# A helical minibinder at the edge of a PRC-barrel domain

The surface covered by the binder is a patch of β-strands, bordered by loops and a short helical turn, on a PRC-barrel domain-containing protein from *Novosphingobium* sp. The strands carry several hydrophobic residues, while the border mixes small, polar and acidic ones.

Target sequence: MPDTLDSCGTRDLIASDRVEGTVVFNAAGERLGSIQRFMVDRNSGKAHYAVMQFGGIMGLGNDYYPIPWELLVYQPNQGGYVVDITKEQLGCAPHYHVSTAPEYDRGYNERICSHYGLTYY

Starting binder, 68 residues: QTFAELVREAPPEVGVRNYSERTLNTADAVARLRVRRRGGNPYRGNFSAEDRAIVREVVRERIAAAQQ

Computed backbone of the complex, before any changes:
Amino acid sequence: MPDTLDSCGTRDLIASDRVEGTVVFNAAGERLGSIQRFMVDRNSGKAHYAVMQFGGIMGLGNDYYPIPWELLVYQPNQGGYVVDITKEQLGCAPHYHVSTAPEYDRGYNERICSHYGLTYY
Amino acid sequence: QTFAELVREAPPEVGVRNYSERTLNTADAVARLRVRRRGGNPYRGNFSAEDRAIVREVVRERIAAAQQ
Repeated sequence: MPDTLDSCGTRDLIASDRVEGTVVFNAAGERLGSIQRFMVDRNSGKAHYAVMQFGGIMGLGNDYYPIPWELLVYQPNQGGYVVDITKEQLGCAPHYHVSTAPEYDRGYNERICSHYGLTYY
Repeated sequence: QTFAELVREAPPEVGVRNYSERTLNTADAVARLRVRRRGGNPYRGNFSAEDRAIVREVVRERIAAAQQ
């Protein structure tokens, strides 16, 4: 049985330890990067962000880009996630180096959402 | 019936051609986002009339955009 994101018997669920490394595509079908982790609300259990490793060239993508869940959908036909964002949006997007991860406080969350035209609640 | 099959059935049979698999894959992803935002589940079958209408709308939008 394959250990893919939907191999656990349903298309509705993914095991949390199987999310890392899943490919992320843009809406045009170009590979952008890969999932590093999901940021999940402790109270509701809802994912707020998919943290994408944006590795455009030669492994230089040691930067992590939090992508609001509202812009991300799993696409079974591609075996990965599709994000409804442009490369231009990513070029100016909030991101951080793995060694200097910020606290996801209200200010940072609002900055992320504002960049993508969303409201943080 | 899968969501991908629903997307592939949505293009009009007449008057539209020269759209790619990439166009339909884009439409599929966008339609899933819209269905989810309306409270639907694009990963399970038994799609509602609203789900189907969203799919038709998105597919036609993406095909029209591809003709530009």

All structures and binding outcomes here are computed predictions, not measurements. Each variant makes one change to the running best and is compared with it.

## The outer face of helix 2

The change R36H is predicted to bind worse than the starting design, which stays the running best. Histidine is shorter than arginine and mostly uncharged, but neither design is placed reliably on the target, so contacts cannot explain the difference.

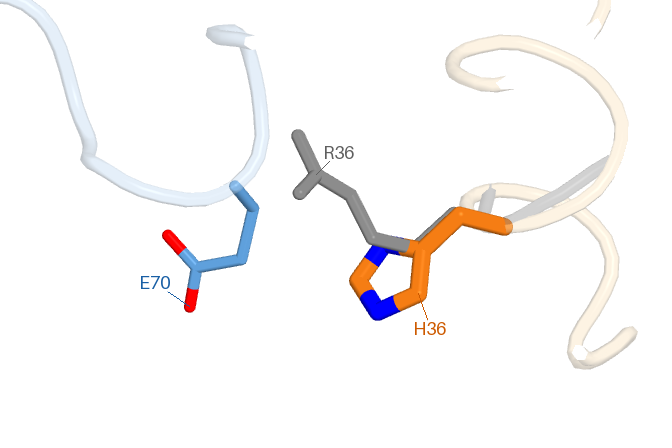
R36H near target Glu70, with the old binder laid onto the new pose, the old side chain gray, the new one orange and the target blue. Each close-up shows one of several predicted models, with close polar atoms joined by dashes; a bond that most other predictions lack is treated as absent in the text.

L33F also gives a poorer predicted binder and is dropped. It puts an aromatic ring about one helical turn before position 36, and the binder's placement is again too uncertain to interpret.

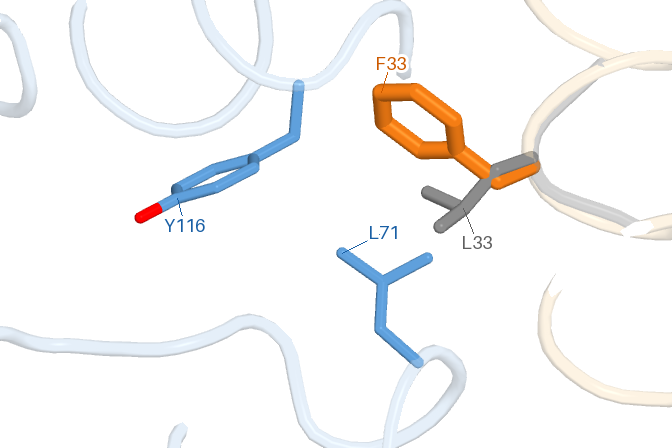
L33F near target Leu71 and Tyr116, with the old binder laid onto the new pose.

With T26I, predicted affinity rises sharply, and this variant becomes the running best. The binder now adopts a defined position, its Ile26 resting against target Ala27, Gly29 and Gln78. Both threonine and isoleucine are β-branched, but isoleucine has an ethyl group in place of the hydroxyl. This larger nonpolar surface probably suits the small residues of the target loop.

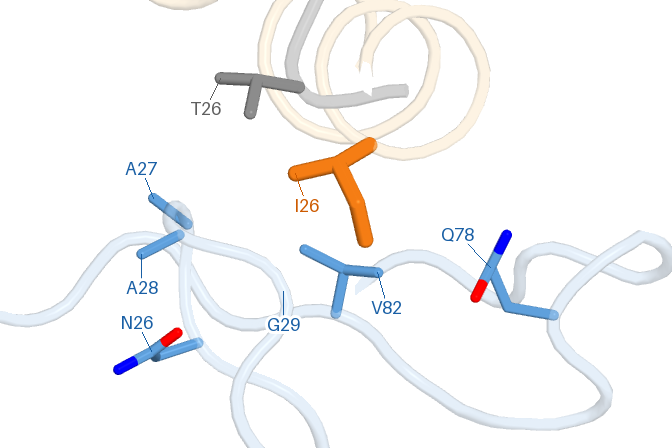
T26I among target Ala27, Gly29, Gln78 and Val82.

## Helix 3 and the target's alanine loop

R62K is predicted to bind better and is carried forward. In helix 3 of the binder, Lys62 donates a hydrogen bond to the backbone of target Ala27, just as arginine does. The slimmer lysine may fit beside the loop more easily, although the unchanged contact does not explain the gain.

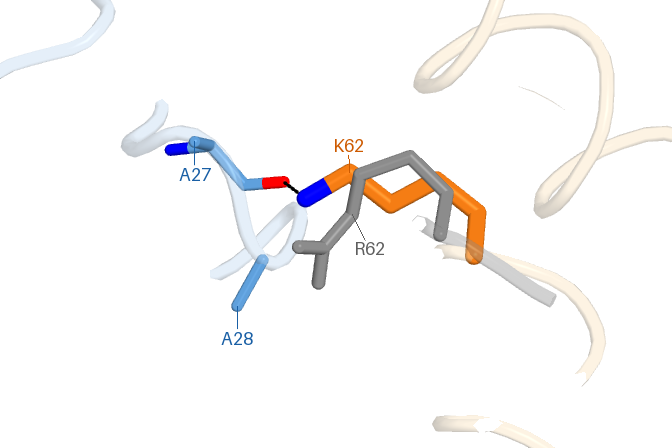
R62K beside target Ala27 and Ala28.

## The hydrophobic strands and their polar rim

L33I is predicted to stabilize the complex, making T26I+R62K+L33I the running best. Either side chain lies against target Leu71, Leu72, Val73, Val83 and Asp84, but with isoleucine present, binder Arg37 also reaches target Leu71. Moving the branch point toward the backbone may let this end of the helix settle more closely while keeping its hydrophobic character.

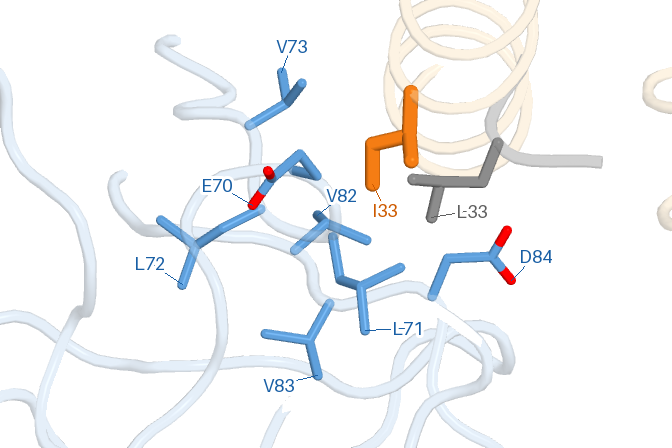
L33I with target Leu71, Leu72, Val73, Val83 and Asp84.

N25D is predicted to be tolerated, with essentially no change, and is not kept. Like asparagine, binder Asp25 makes a backbone hydrogen bond with target Gln75 and lies against Gln75, Asn77 and Gln78. It adds hydrogen bonds to Asn77 and Gln78, while target Gln78 trades its contact with binder Ile26 for one with Arg22. Extra hydrogen bonds need not help, perhaps because these polar groups are equally well satisfied by water.

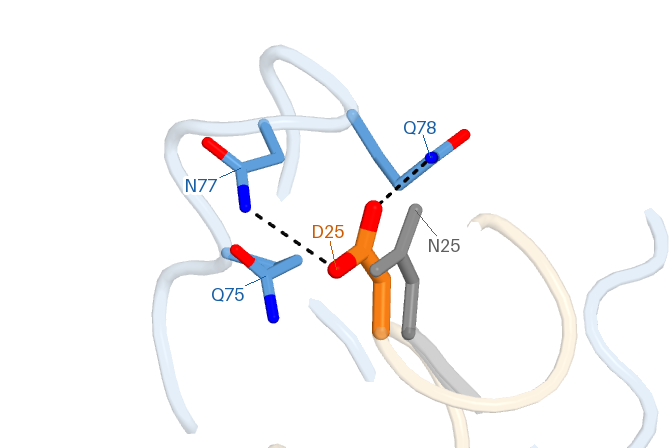
N25D facing target Gln75, Asn77 and Gln78.

Predicted affinity falls steeply with R34L, which is discarded. Binder Arg34 forms a salt bridge with target Asp84, whereas the leucine variant has no dependable binding position. Leucine can neither pair with a carboxylate nor donate a side-chain hydrogen bond, so the lost interaction is a likely cause.

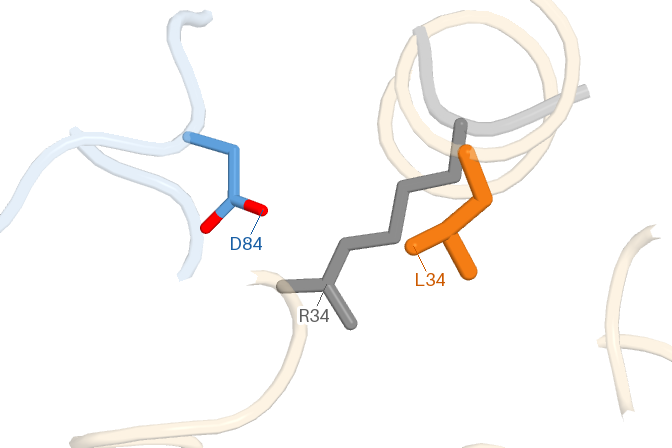
R34L opposite target Asp84.

R34H is also predicted to bind worse, though less severely, and arginine stays. Histidine replaces the salt bridge to target Asp84 with a hydrogen bond. The order of arginine, histidine and leucine suggests that this acid is best met by a positive charge, with a neutral donor as a partial substitute.

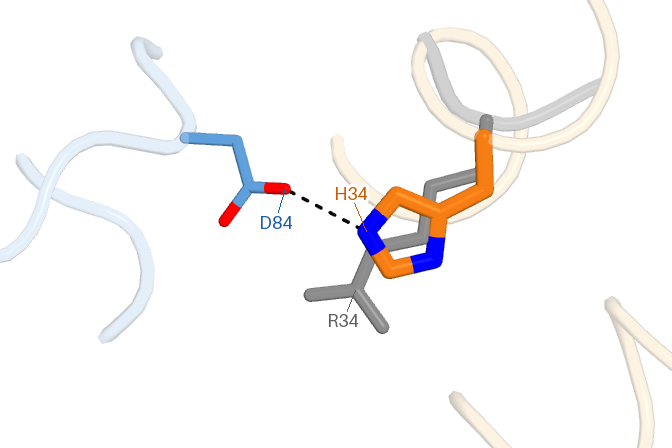
R34H opposite target Asp84.

## The binder loop and the length of helix 2

R44V is predicted to be strongly damaging and is set aside. Neither residue at this binder loop position holds a persistent contact with the target, yet the interface shifts elsewhere. Binder Arg36 loses its hydrogen bond to the backbone of target Glu70, and binder Asn25 parts from target Asn77. Binder Ile26 leaves target Gln78 for Phe25 and Ala27, while binder Arg22 meets Gln78. The loop may therefore influence how helix 2 is seated.

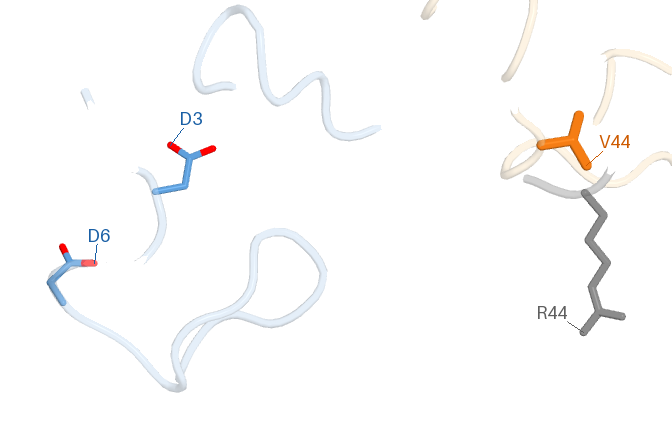
R44V with target Asp3 and Asp6.

A29V yields a far poorer predicted binder and is rejected. Binder Ala29 sits against target Val82, and with valine the complex is no longer well defined. The alanine methyl probably fills the available space, so that a branched side chain would hold the helix away from the strand.

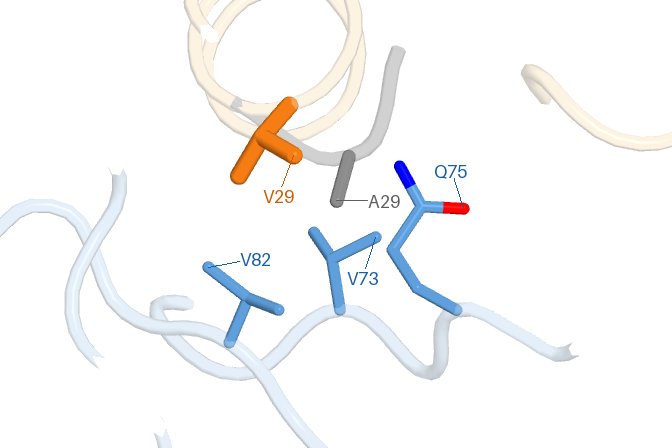
A29V near target Val73, Gln75 and Val82.

The reversion I26T is predicted to bind much worse, so isoleucine is retained. In the running best, binder Ile26 contacts target Gly29 and Gln78, while threonine touches only Ala27. The larger nonpolar side chain thus appears to matter even with Ile33 and Lys62 in place.

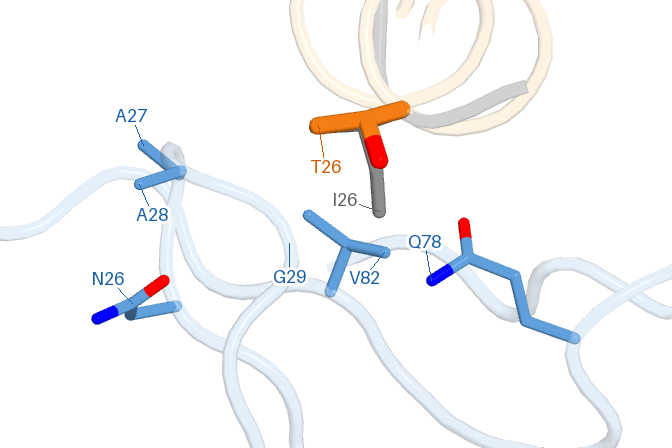
I26T among target Ala27, Gly29, Gln78 and Val82.

R36V is predicted to destabilize the complex greatly and is not adopted. Binder Arg36 donates hydrogen bonds to the backbone of target Trp69, Glu70 and Leu72, and the valine variant cannot be positioned with confidence. Arginine's long arm and broad guanidinium group are well suited to a cluster of backbone carbonyls. Valine has neither the reach nor the donors, which probably explains the loss.

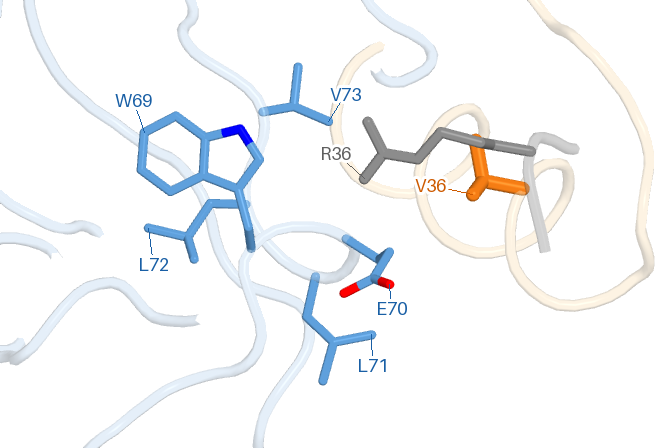
R36V alongside the target segment from Trp69 to Val73.

With N25M, predicted affinity drops markedly, and the running best stands. Binder Asn25 nestles among target Gln75, Asn77 and Gln78, but methionine leaves the binding mode uncertain. Since aspartate is tolerated here, this amide-rich edge seems to prefer a short polar side chain to a long nonpolar one.

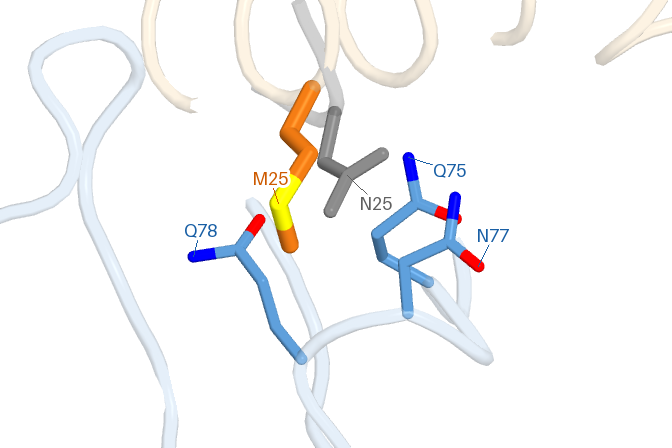
N25M facing target Gln75, Asn77 and Gln78.

## The periphery of the interface

Y43K is predicted to bind far worse and is left behind. Tyr43, in the binder loop, only grazes target Val73, and lysine finds no lasting partner. Binder Arg32 also loses its contact with Val73, while binder Ile26 picks up target Phe25, Ala27 and Val82. The faint direct contact hardly accounts for so large an effect, and the ring may instead help to organize the loop and adjoining helix.

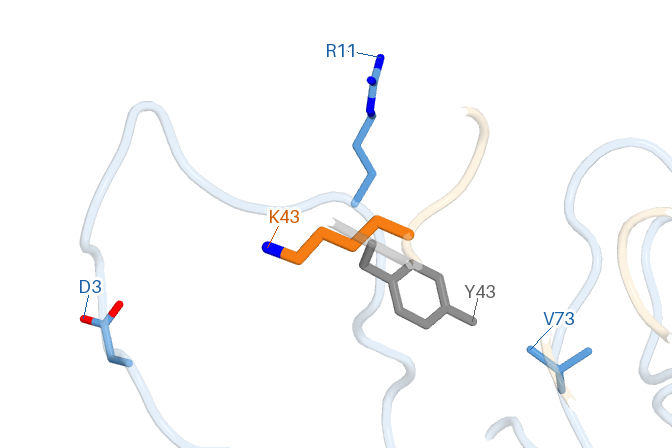
Y43K with target Asp3, Arg11 and Val73.

R22K leaves predicted affinity about the same, and the running best keeps arginine. Both residues donate a hydrogen bond to the backbone of target Gly29. Lysine also rests against that glycine, while binder Ile26 loses touch with target Gln78. Either long, basic side chain appears able to do the job.

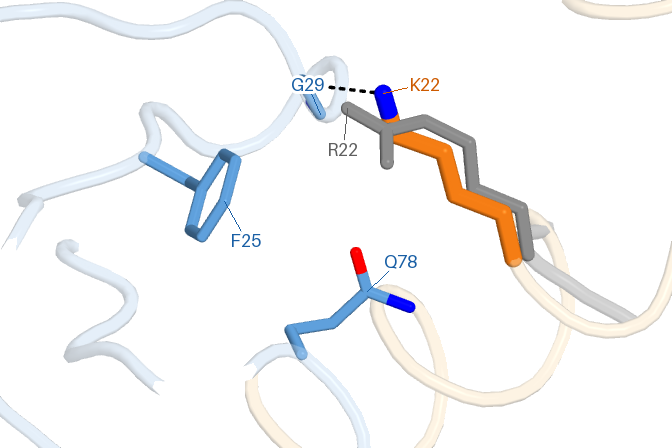
R22K near target Phe25, Gly29 and Gln78.

R44H makes a much poorer predicted binder and is not carried forward. Neither side chain engages the target consistently, so the contacts offer no explanation. Histidine and valine both largely remove the positive charge here, which could weaken a longer-range attraction to target Asp3 and Asp6 or alter the binder loop, but both ideas are conjecture.

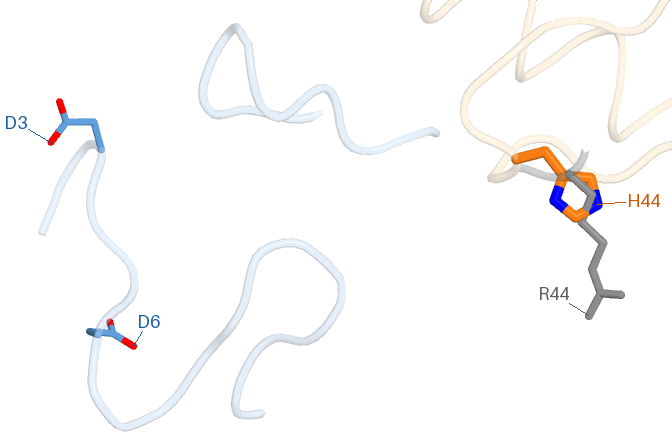
R44H with target Asp3 and Asp6.

## The middle of helix 2

V30P is predicted to be severely damaging, and valine remains. Binder Val30 lies against target Ala27, whereas the proline variant has no reliable placement. Proline lacks the backbone amide hydrogen that a helix needs, so it probably distorts the segment bearing most of the interface.

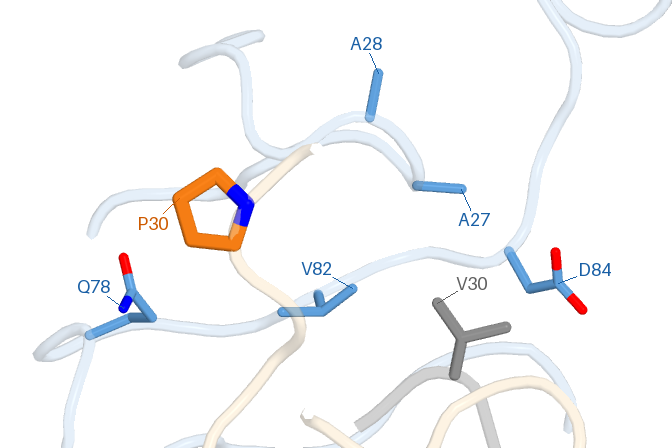
V30P laid onto the earlier design's pose, near target Ala27, Ala28, Val82 and Asp84.

A29W lowers predicted affinity drastically and is discarded. The contact between binder Ala29 and target Val82 gives way to a poorly defined complex. Valine and tryptophan are both hydrophobic and both larger than alanine, which points to a lack of room at this position.

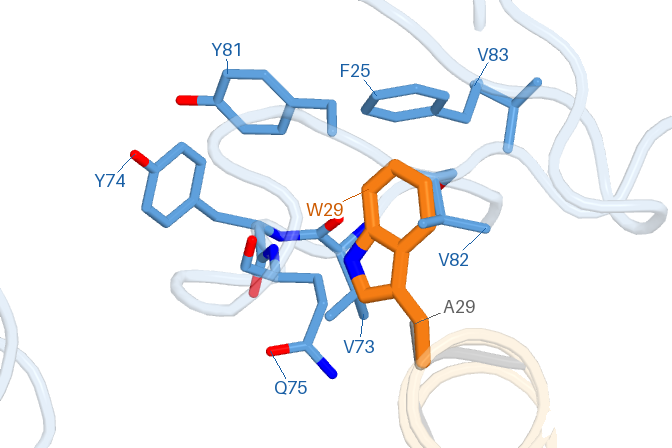
A29W laid onto the earlier design's pose, among target Phe25, Val73, Gln75 and Val82.

## The interface as a whole

The best design overall is T26I+R62K+L33I. It is predicted to bind far better than the starting design, through a confidently modelled interface, and T26I provides the largest single gain.

Final binder: QTFAELVREAPPEVGVRNYSERTLNIADAVARIRVRRRGGNPYRGNFSAEDRAIVREVVREKIAAAQQ

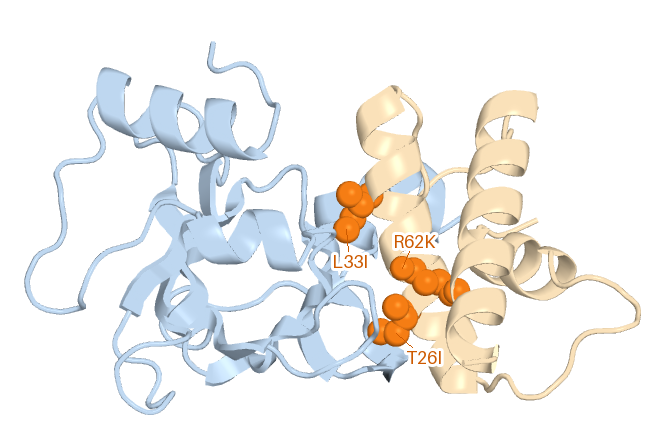
The whole final complex, with the target pale blue, the binder pale orange and the side chains changed by T26I+R62K+L33I as orange spheres.

The predictions favor a helix laid across the target's strands with a closely fitted aliphatic center. On the binder, this means isoleucine at position 26 against the loop around target Gly29, isoleucine at 33 against target Leu71 to Val73 and Val83, and a small alanine at 29 over target Val82. Binder Val30 adds a contact with target Ala27.

Around that center, they favor long, basic side chains: binder Arg34 for target Asp84, Arg36 for the backbone of target Trp69, Glu70 and Leu72, and Lys62 for the backbone of target Ala27. Binder position 22 accepts arginine or lysine, and position 25 accepts asparagine or aspartate. Binder Tyr43 and Arg44 are best preserved despite having little direct contact. The predictions argue against added bulk at 29, proline at 30, threonine at 26, a long nonpolar residue at 25, and loss of the arginines at 34 and 36.